The starting design is an 82-residue minibinder that rests mainly its third helix against a SnoaL-like protein from Geodermatophilus tzadiensis. All structures and binding effects described here come from computation, not experiment.

Target: MVDAFNDGRVDELVADTTADYRYSDPFLGAVDGAAAHEALMRQVLERFPDRRMELLECWVAEGVEVARYRWTGTPADGGAPVEVLFVAVLEFEDGHLRRWANHRS

Starting design: SMLLPAEEKARTKAELFELLDDPDKEGEAADVVLSLLESGYSGDDLLEMLEEVEIGAQMLKGPAAARRARRVRRRVRRRVYQ

A model of the two together, with the target as the first chain:
């Protein structure tokens, strides 16, 4: 997950989702479906070419993954560097990603 | 003080996001948040919401919108802490 984002392979992050997949984020808002989430990630990649996600902690339970990240990037069009700490909660249905919700840490 | 319910916070952030895209509506954006403060919502909660709007503007809009969000946040912060 982290490697795919850092390498810009964002299609891989949403390659195996349910039909009702939903993403939410305190900064980017919420979108429905894998295609909308991929488009949002590509917009962010274009604006922050030096973006990095660093995995800090990870917890796995049946049908749920919880991870704490540091996200950093410098906007290409000018502006202050961004550093954000997230907790990401990923919910799975029969091994398929159904929900990805980011929360501030 | 009251916390803004999650659904209402999401709607307010979306409204602020649209207002702050327009350079002529910075004052209107500030008034939205100051009205919530006067209604008894937590100043710290509202300031956290505004920080999220500023970062979202950096990610999706650009530096001008982000600077307007920052100015609104600073104005609201002054009112909260006087």
């Amino acid at each position: 997950m982290v490697d795919a984002f850092n390498d810009g392979r964002v299609d891989e992050l949403v390659a195996d989702t349910t039909a009702d997949y939903r993403y939410s984020d305190p900064f980017l808002g919420a979108v429905d479906g894998a295609a909308a989430h991929e488009a949002l990630m590509r917009q962010v990649l274009e604006r922050f070419p030096d973006r990095r996600m660093e995995l800090l902690e990870c917890w796995v339970a049946e049908g749920v993954e919880v991870a704490r990240y540091r996200w950093t990037g410098t906007p290409a069009d000018g502006g202050a560097p961004v550093e954000v700490l997230f907790v990401a909660v990923l919910e799975f249905e029969d091994g398929h990603l159904r929900r990805w919700a980011n929360h501030r840490s | 003080s009251m916390l803004l319910p999650a659904e209402e916070k999401a709607r307010t952030k979306a409204e602020l996001f649209e207002l702050l895209d327009d350079p002529d509506k910075e004052g209107e954006a500030a008034d939205v948040v100051l009205s919530l403060l006067e209604s008894g919502y937590s100043g710290d909660d509202l300031l956290e919401m505004l920080e999220e709007v500023e970062i979202g503007a950096q990610m999706l809009k650009g530096p001008a919108a982000a600077r307007r969000a920052r100015r609104v946040r600073r104005r609201v912060r002054r009112r909260v802490y006087q």

Along that helix, binder E48, E51 and E52 form salt bridges with target R104, while binder I55, M59 and L60 cover a hydrophobic patch around target F27 and L28. Binder K13 reaches over from the first helix to the target's backbone. Every swap is made in the binder, on the best design so far, called the incumbent.

## Mutant 1: I55→L

I55 lies against target F27. With leucine there, the design ranks worse, so isoleucine stays. Leucine keeps F27 and adds target V82, so the contacts alone do not explain the loss.

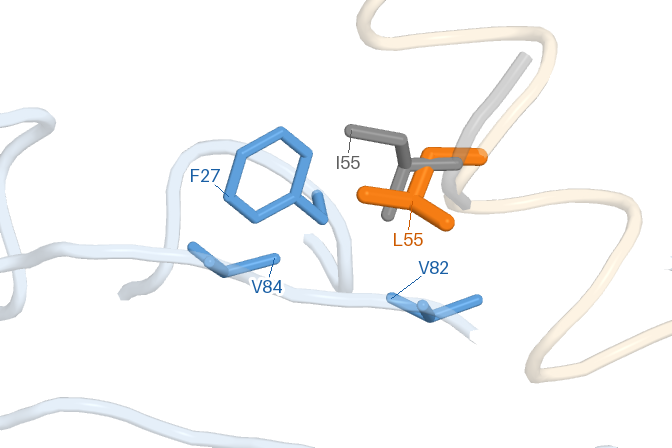
I55→L beside target F27, V82 and V84, with the old side chain gray, the new one orange and target residues blue. The close-ups each come from a single predicted structure, whose polar contacts are dashed; the discussion ignores those that don't recur across predictions.

## Mutant 2: K13→F/G56→V/M59→W

K13 hydrogen-bonds to the backbone of target P26, G56 grazes target F27, and M59 nestles among target L28, F48 and W71. The combination is predicted to be very damaging and is dropped. No reliable pose emerges, perhaps because the bulkier side chains crowd the patch and phenylalanine cannot make lysine's hydrogen bond.

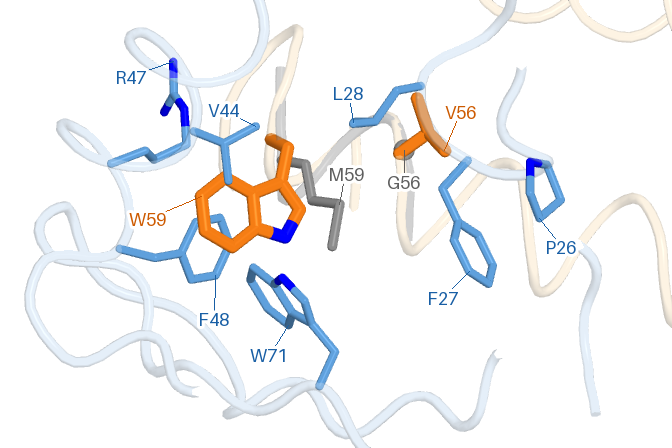
M59→W and G56→V overlaid on the incumbent's pose, near target F27, L28, F48 and W71.

## Mutant 3: E51→Q

E51 pairs with target R104. Swapping it for glutamine is expected to reduce affinity, and glutamate remains. The neutral amide still hydrogen-bonds to R104, which suggests that the charge itself matters.

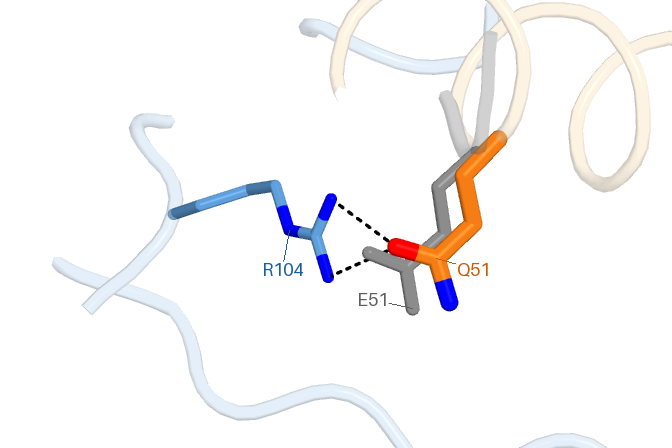
E51→Q next to target R104.

## Mutant 4: Q58→Y

Q58 touches target V82 and hydrogen-bonds to the backbone of target A80. Tyrosine is expected to enhance affinity, and this mutant becomes the incumbent. Y58 keeps both interactions and also packs against target P75 and A80. Its backbone gains a hydrogen bond to target R47, while binder K61 loses one. The broad ring probably covers this target loop more fully.

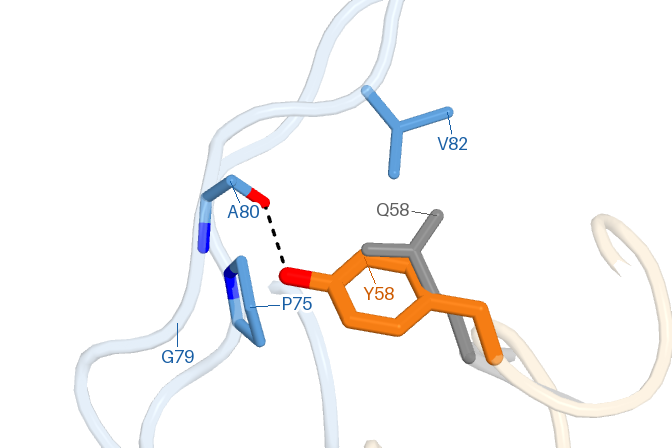
Q58→Y beside target P75, G79, A80 and V82.

## Mutant 5: S42→A/D45→H/Y58→Q

S42, in a loop, and D45, on the third helix, make no lasting target contact; Y58 lies against target P75, A80 and V82. This mutant ranks worse and is set aside. Q58 only skims the target, although binder P63 regains contact with target D77. Losing the ring is the likeliest cause, but the other swaps may contribute.

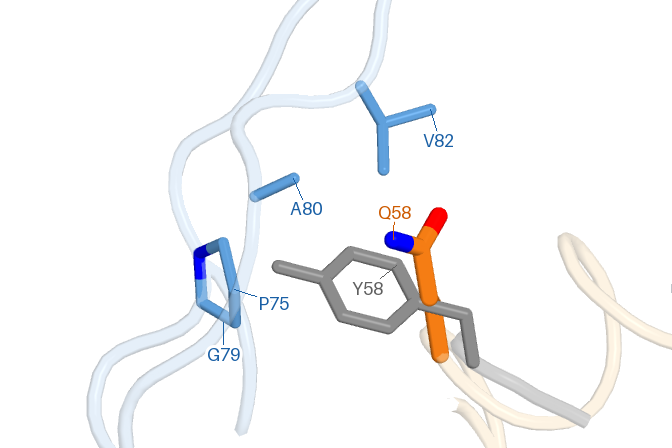
Y58→Q near target P75, G79, A80 and V82.

## Mutant 6: I55→M

I55 still rests on target F27. Methionine is predicted to be advantageous and is carried forward. It reaches both F27 and target V82. Leucine does too, so the benefit may lie in how a flexible, unbranched chain fits between them.

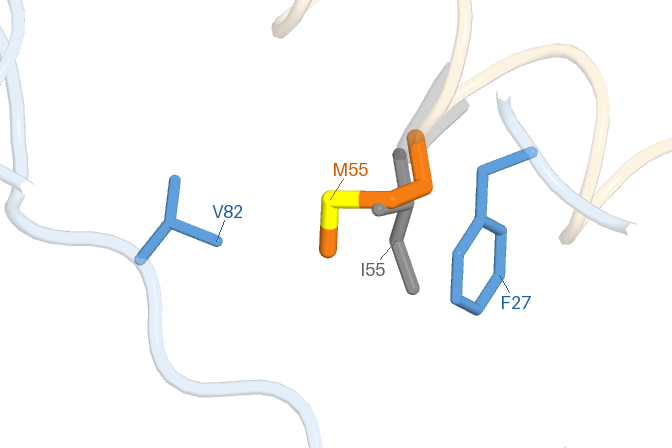
I55→M with target F27 and V82.

## Mutant 7: E48→Q/E52→R/G56→S

E48 and E52 pair with target R104, E52 also presses on target P26 and F27, and G56 brushes F27. These swaps are expected to hurt badly, leaving the incumbent in place. The binder cannot be placed with confidence, plausibly because two negative charges vanish and a positive one faces R104.

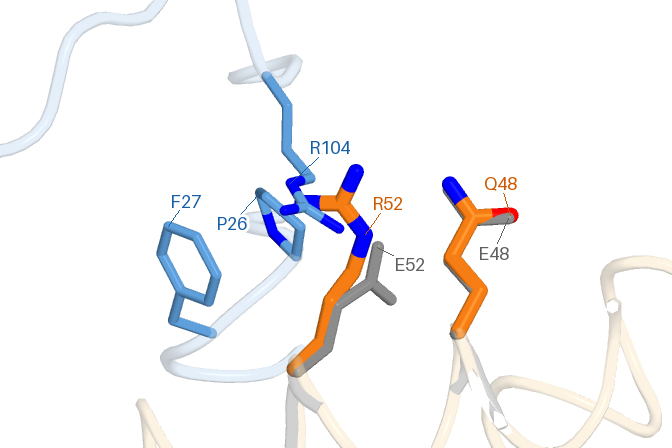
E52→R and E48→Q overlaid on the incumbent's pose, near target P26, F27 and R104.

## Mutant 8: K13→V

K13 donates a hydrogen bond to the backbone of target P26. The valine mutant ranks far worse, so lysine is retained. V13 touches target G29 instead, binder F17 meets target L28, and binder E51 loses its salt bridge to target R104. Lysine's bond may therefore help position the wider interface.

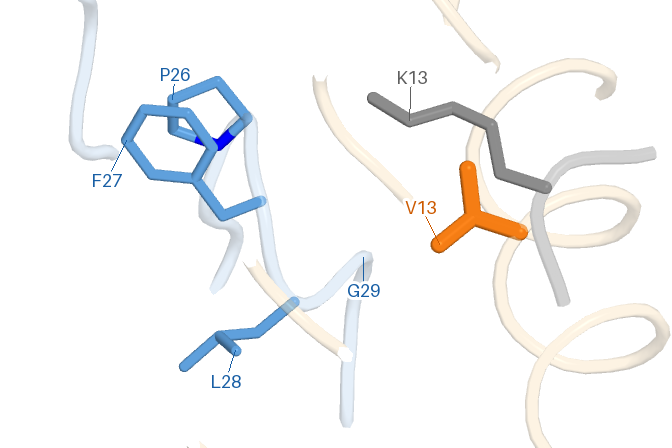
K13→V beside target P26, F27, L28 and G29.

## Mutant 9: M59→L

M59 sits among target L28, F48 and W71, its backbone hydrogen-bonded to target R47. Leucine is predicted to be tolerated, with no clear gain, and the incumbent keeps methionine. All these contacts persist, suggesting that either aliphatic chain fits.

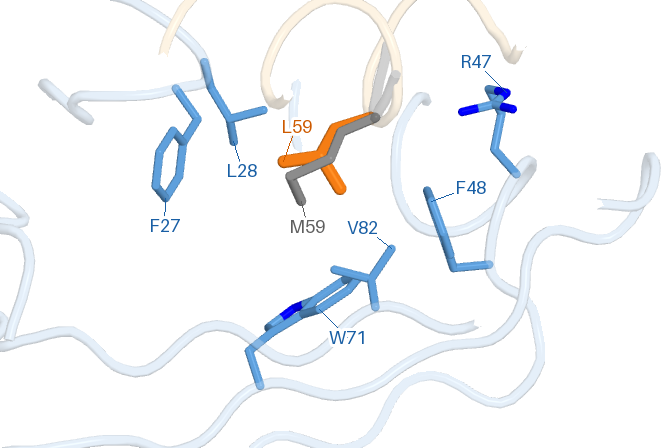
M59→L among target L28, R47, F48 and W71.

## Mutant 10: E52→N/M55→W/G56→M

E52 bridges to target R104, M55 spans target F27 and V82, and G56 lies just within reach of F27. Together the swaps are expected to reduce affinity sharply, and none is kept. There is no dependable pose; lost charge and added bulk could both be responsible.

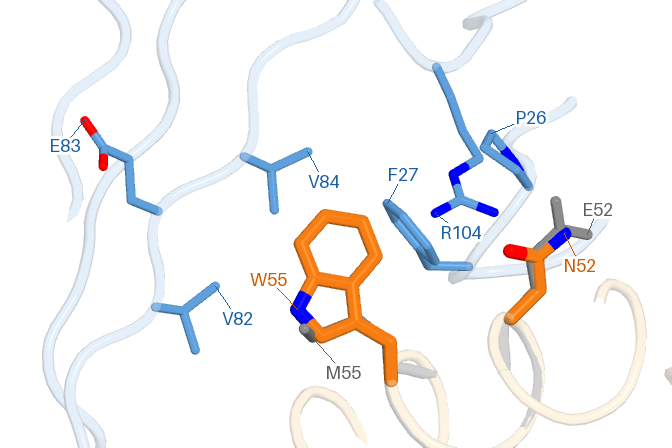
M55→W and E52→N overlaid on the incumbent's pose, near target F27, V82 and R104.

## Mutant 11: F17→W/E52→G/Y58→S

F17, on the first helix, grazes target F27. E52 contacts target P26, F27 and R104, and Y58 leans on target P75 and V82. The result ranks far worse and is discarded. Its placement is uncertain, but shrinking positions 52 and 58 presumably removes a salt bridge and much packing.

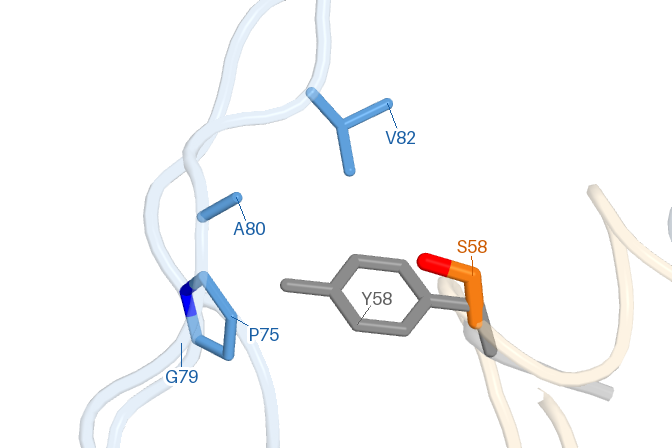
Y58→S overlaid on the incumbent's pose, near target P75, A80 and V82.

## Mutant 12: E51→I/M59→Y/L60→E

E51 pairs with target R104, M59 sits by target F48 and W71, and L60 touches target L28, L40 and Q43. This set is predicted to be severely damaging, so the incumbent stands. No convincing pose is found. A carboxylate among leucines, a missing salt bridge and a larger residue at 59 are all possible causes.

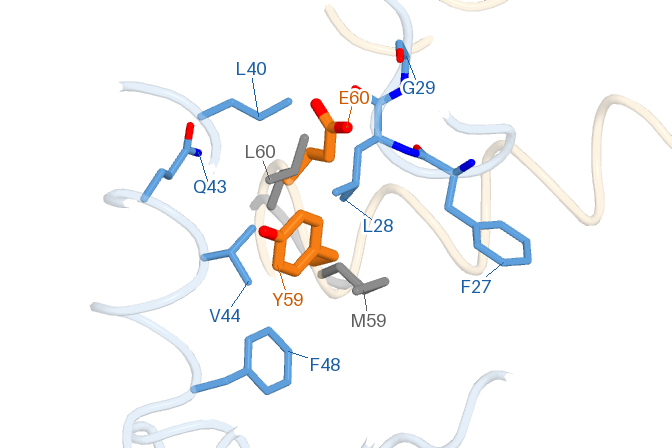
M59→Y and L60→E overlaid on the incumbent's pose, near target L28, L40, Q43 and F48.

## Mutant 13: K9→Y/M59→L/K61→R

K9, on the first helix, has no stable target contact, M59 meets target L28, F48 and W71, and K61 skims target R47. The trio is expected to help and becomes the incumbent. L59 trades W71 for target F27 and V82, while Y9 and R61 engage the target as little as their predecessors. Since M59→L alone is neutral, the gain seems to need at least one other swap, though the contacts do not show why.

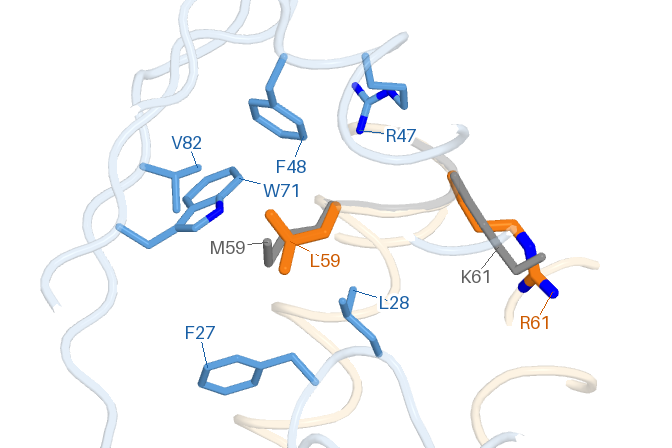
M59→L and K61→R near target F27, L28, R47, F48 and V82.

## Mutant 14: E48→R/G56→V/R61→I

E48 pairs with target R104, while G56 and R61 lightly touch target F27 and R47, respectively. The mutant ranks far worse and is not adopted. With no trustworthy pose, repulsion from R104 and crowding at F27 remain conjectures.

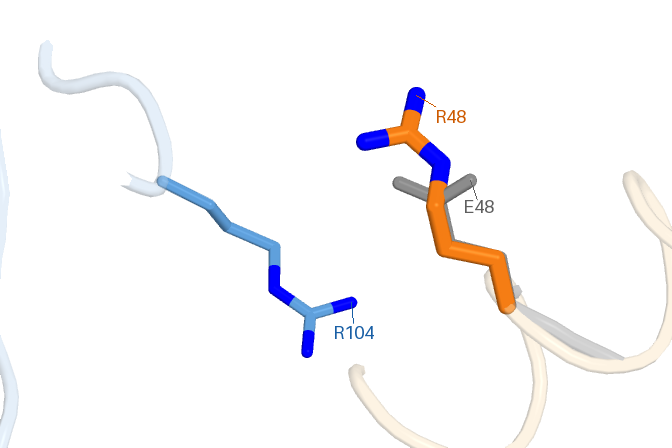
E48→R overlaid on the incumbent's pose, beside target R104.

## Mutant 15: E52→M/G56→D/L59→Q

E52 bridges to target R104, G56 borders target F27, and L59 packs among target F27, L28, F48 and V82. Changing all three is expected to hurt greatly, and the incumbent is unchanged. The pose is unresolved, possibly because a salt bridge disappears as polar groups enter the hydrophobic patch.

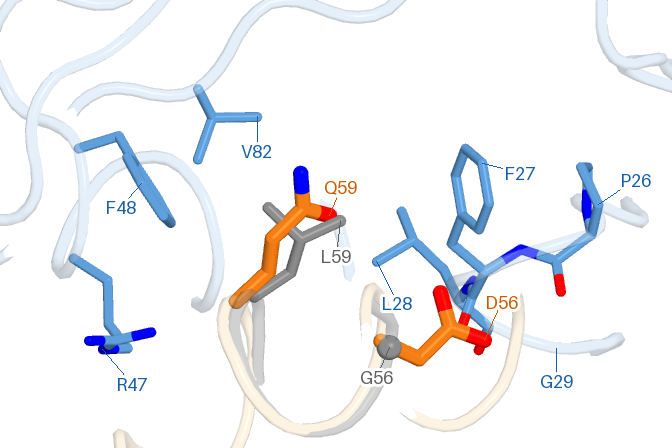
L59→Q and G56→D overlaid on the incumbent's pose, near target F27, L28, F48 and V82.

## Mutant 16: E48→M

E48 forms a salt bridge with target R104. With methionine the design ranks about the same, so glutamate stays. M48 packs against R104, and binder L59 loses contact with target F27. Packing along the arginine may compensate for the missing charge.

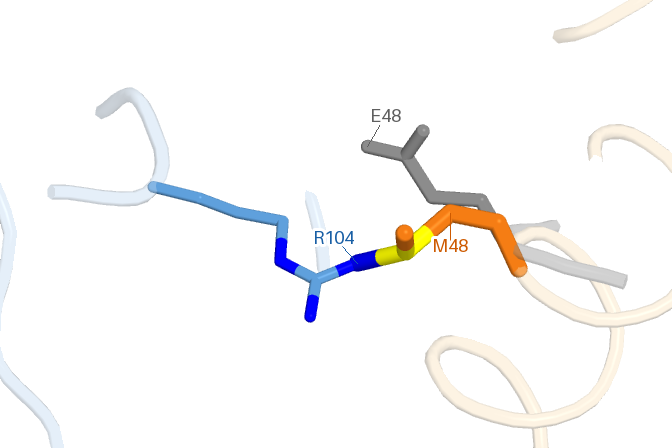
E48→M next to target R104.

## Mutant 17: K13→E/E52→K/L59→F

K13 bonds to the backbone of target P26, E52 pairs with target R104, and L59 occupies the hydrophobic patch. These swaps are predicted to be highly damaging and are left behind. No pose is credible. Glutamate cannot donate lysine's hydrogen bond and K52 probably repels R104; phenylalanine's share is unknown.

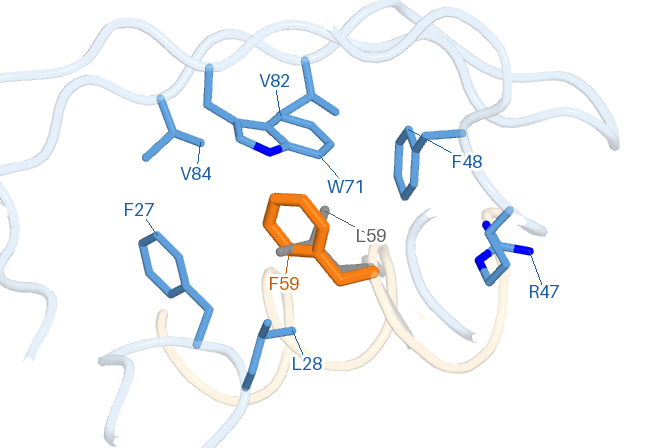
L59→F overlaid on the incumbent's pose, among target F27, L28, F48, W71 and V82.

## The final design

Mutant 13 is the overall best and ranks far better than the start, with a confidently predicted interface. It carries K9→Y/I55→M/Q58→Y/M59→L/K61→R.

Final design: SMLLPAEEYARTKAELFELLDDPDKEGEAADVVLSLLESGYSGDDLLEMLEEVEMGAYLLRGPAAARRARRVRRRVRRRVYQ

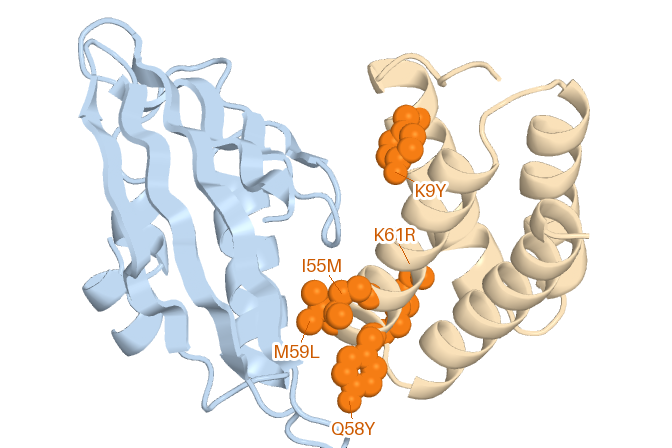
The final complex, with the target pale blue, the binder pale orange and side chains that differ from the start as orange spheres.

The predictions favor a hydrophobic center on the binder's third helix: methionine at 55 against target F27 and V82, tyrosine at 58 beside target A80, leucine or methionine at 59, and leucine retained at 60. Around it they favor binder K13 for the backbone of target P26, and glutamates at 51 and 52 for target R104. Binder position 48 accepts glutamate or methionine.

They disfavor valine at 13, glutamine at 51 and leucine at 55. Positive charges facing R104, polar or aromatic residues at 59, charge at 60 and replacements for binder E52 or G56 also look best avoided, although that evidence comes only from combined swaps.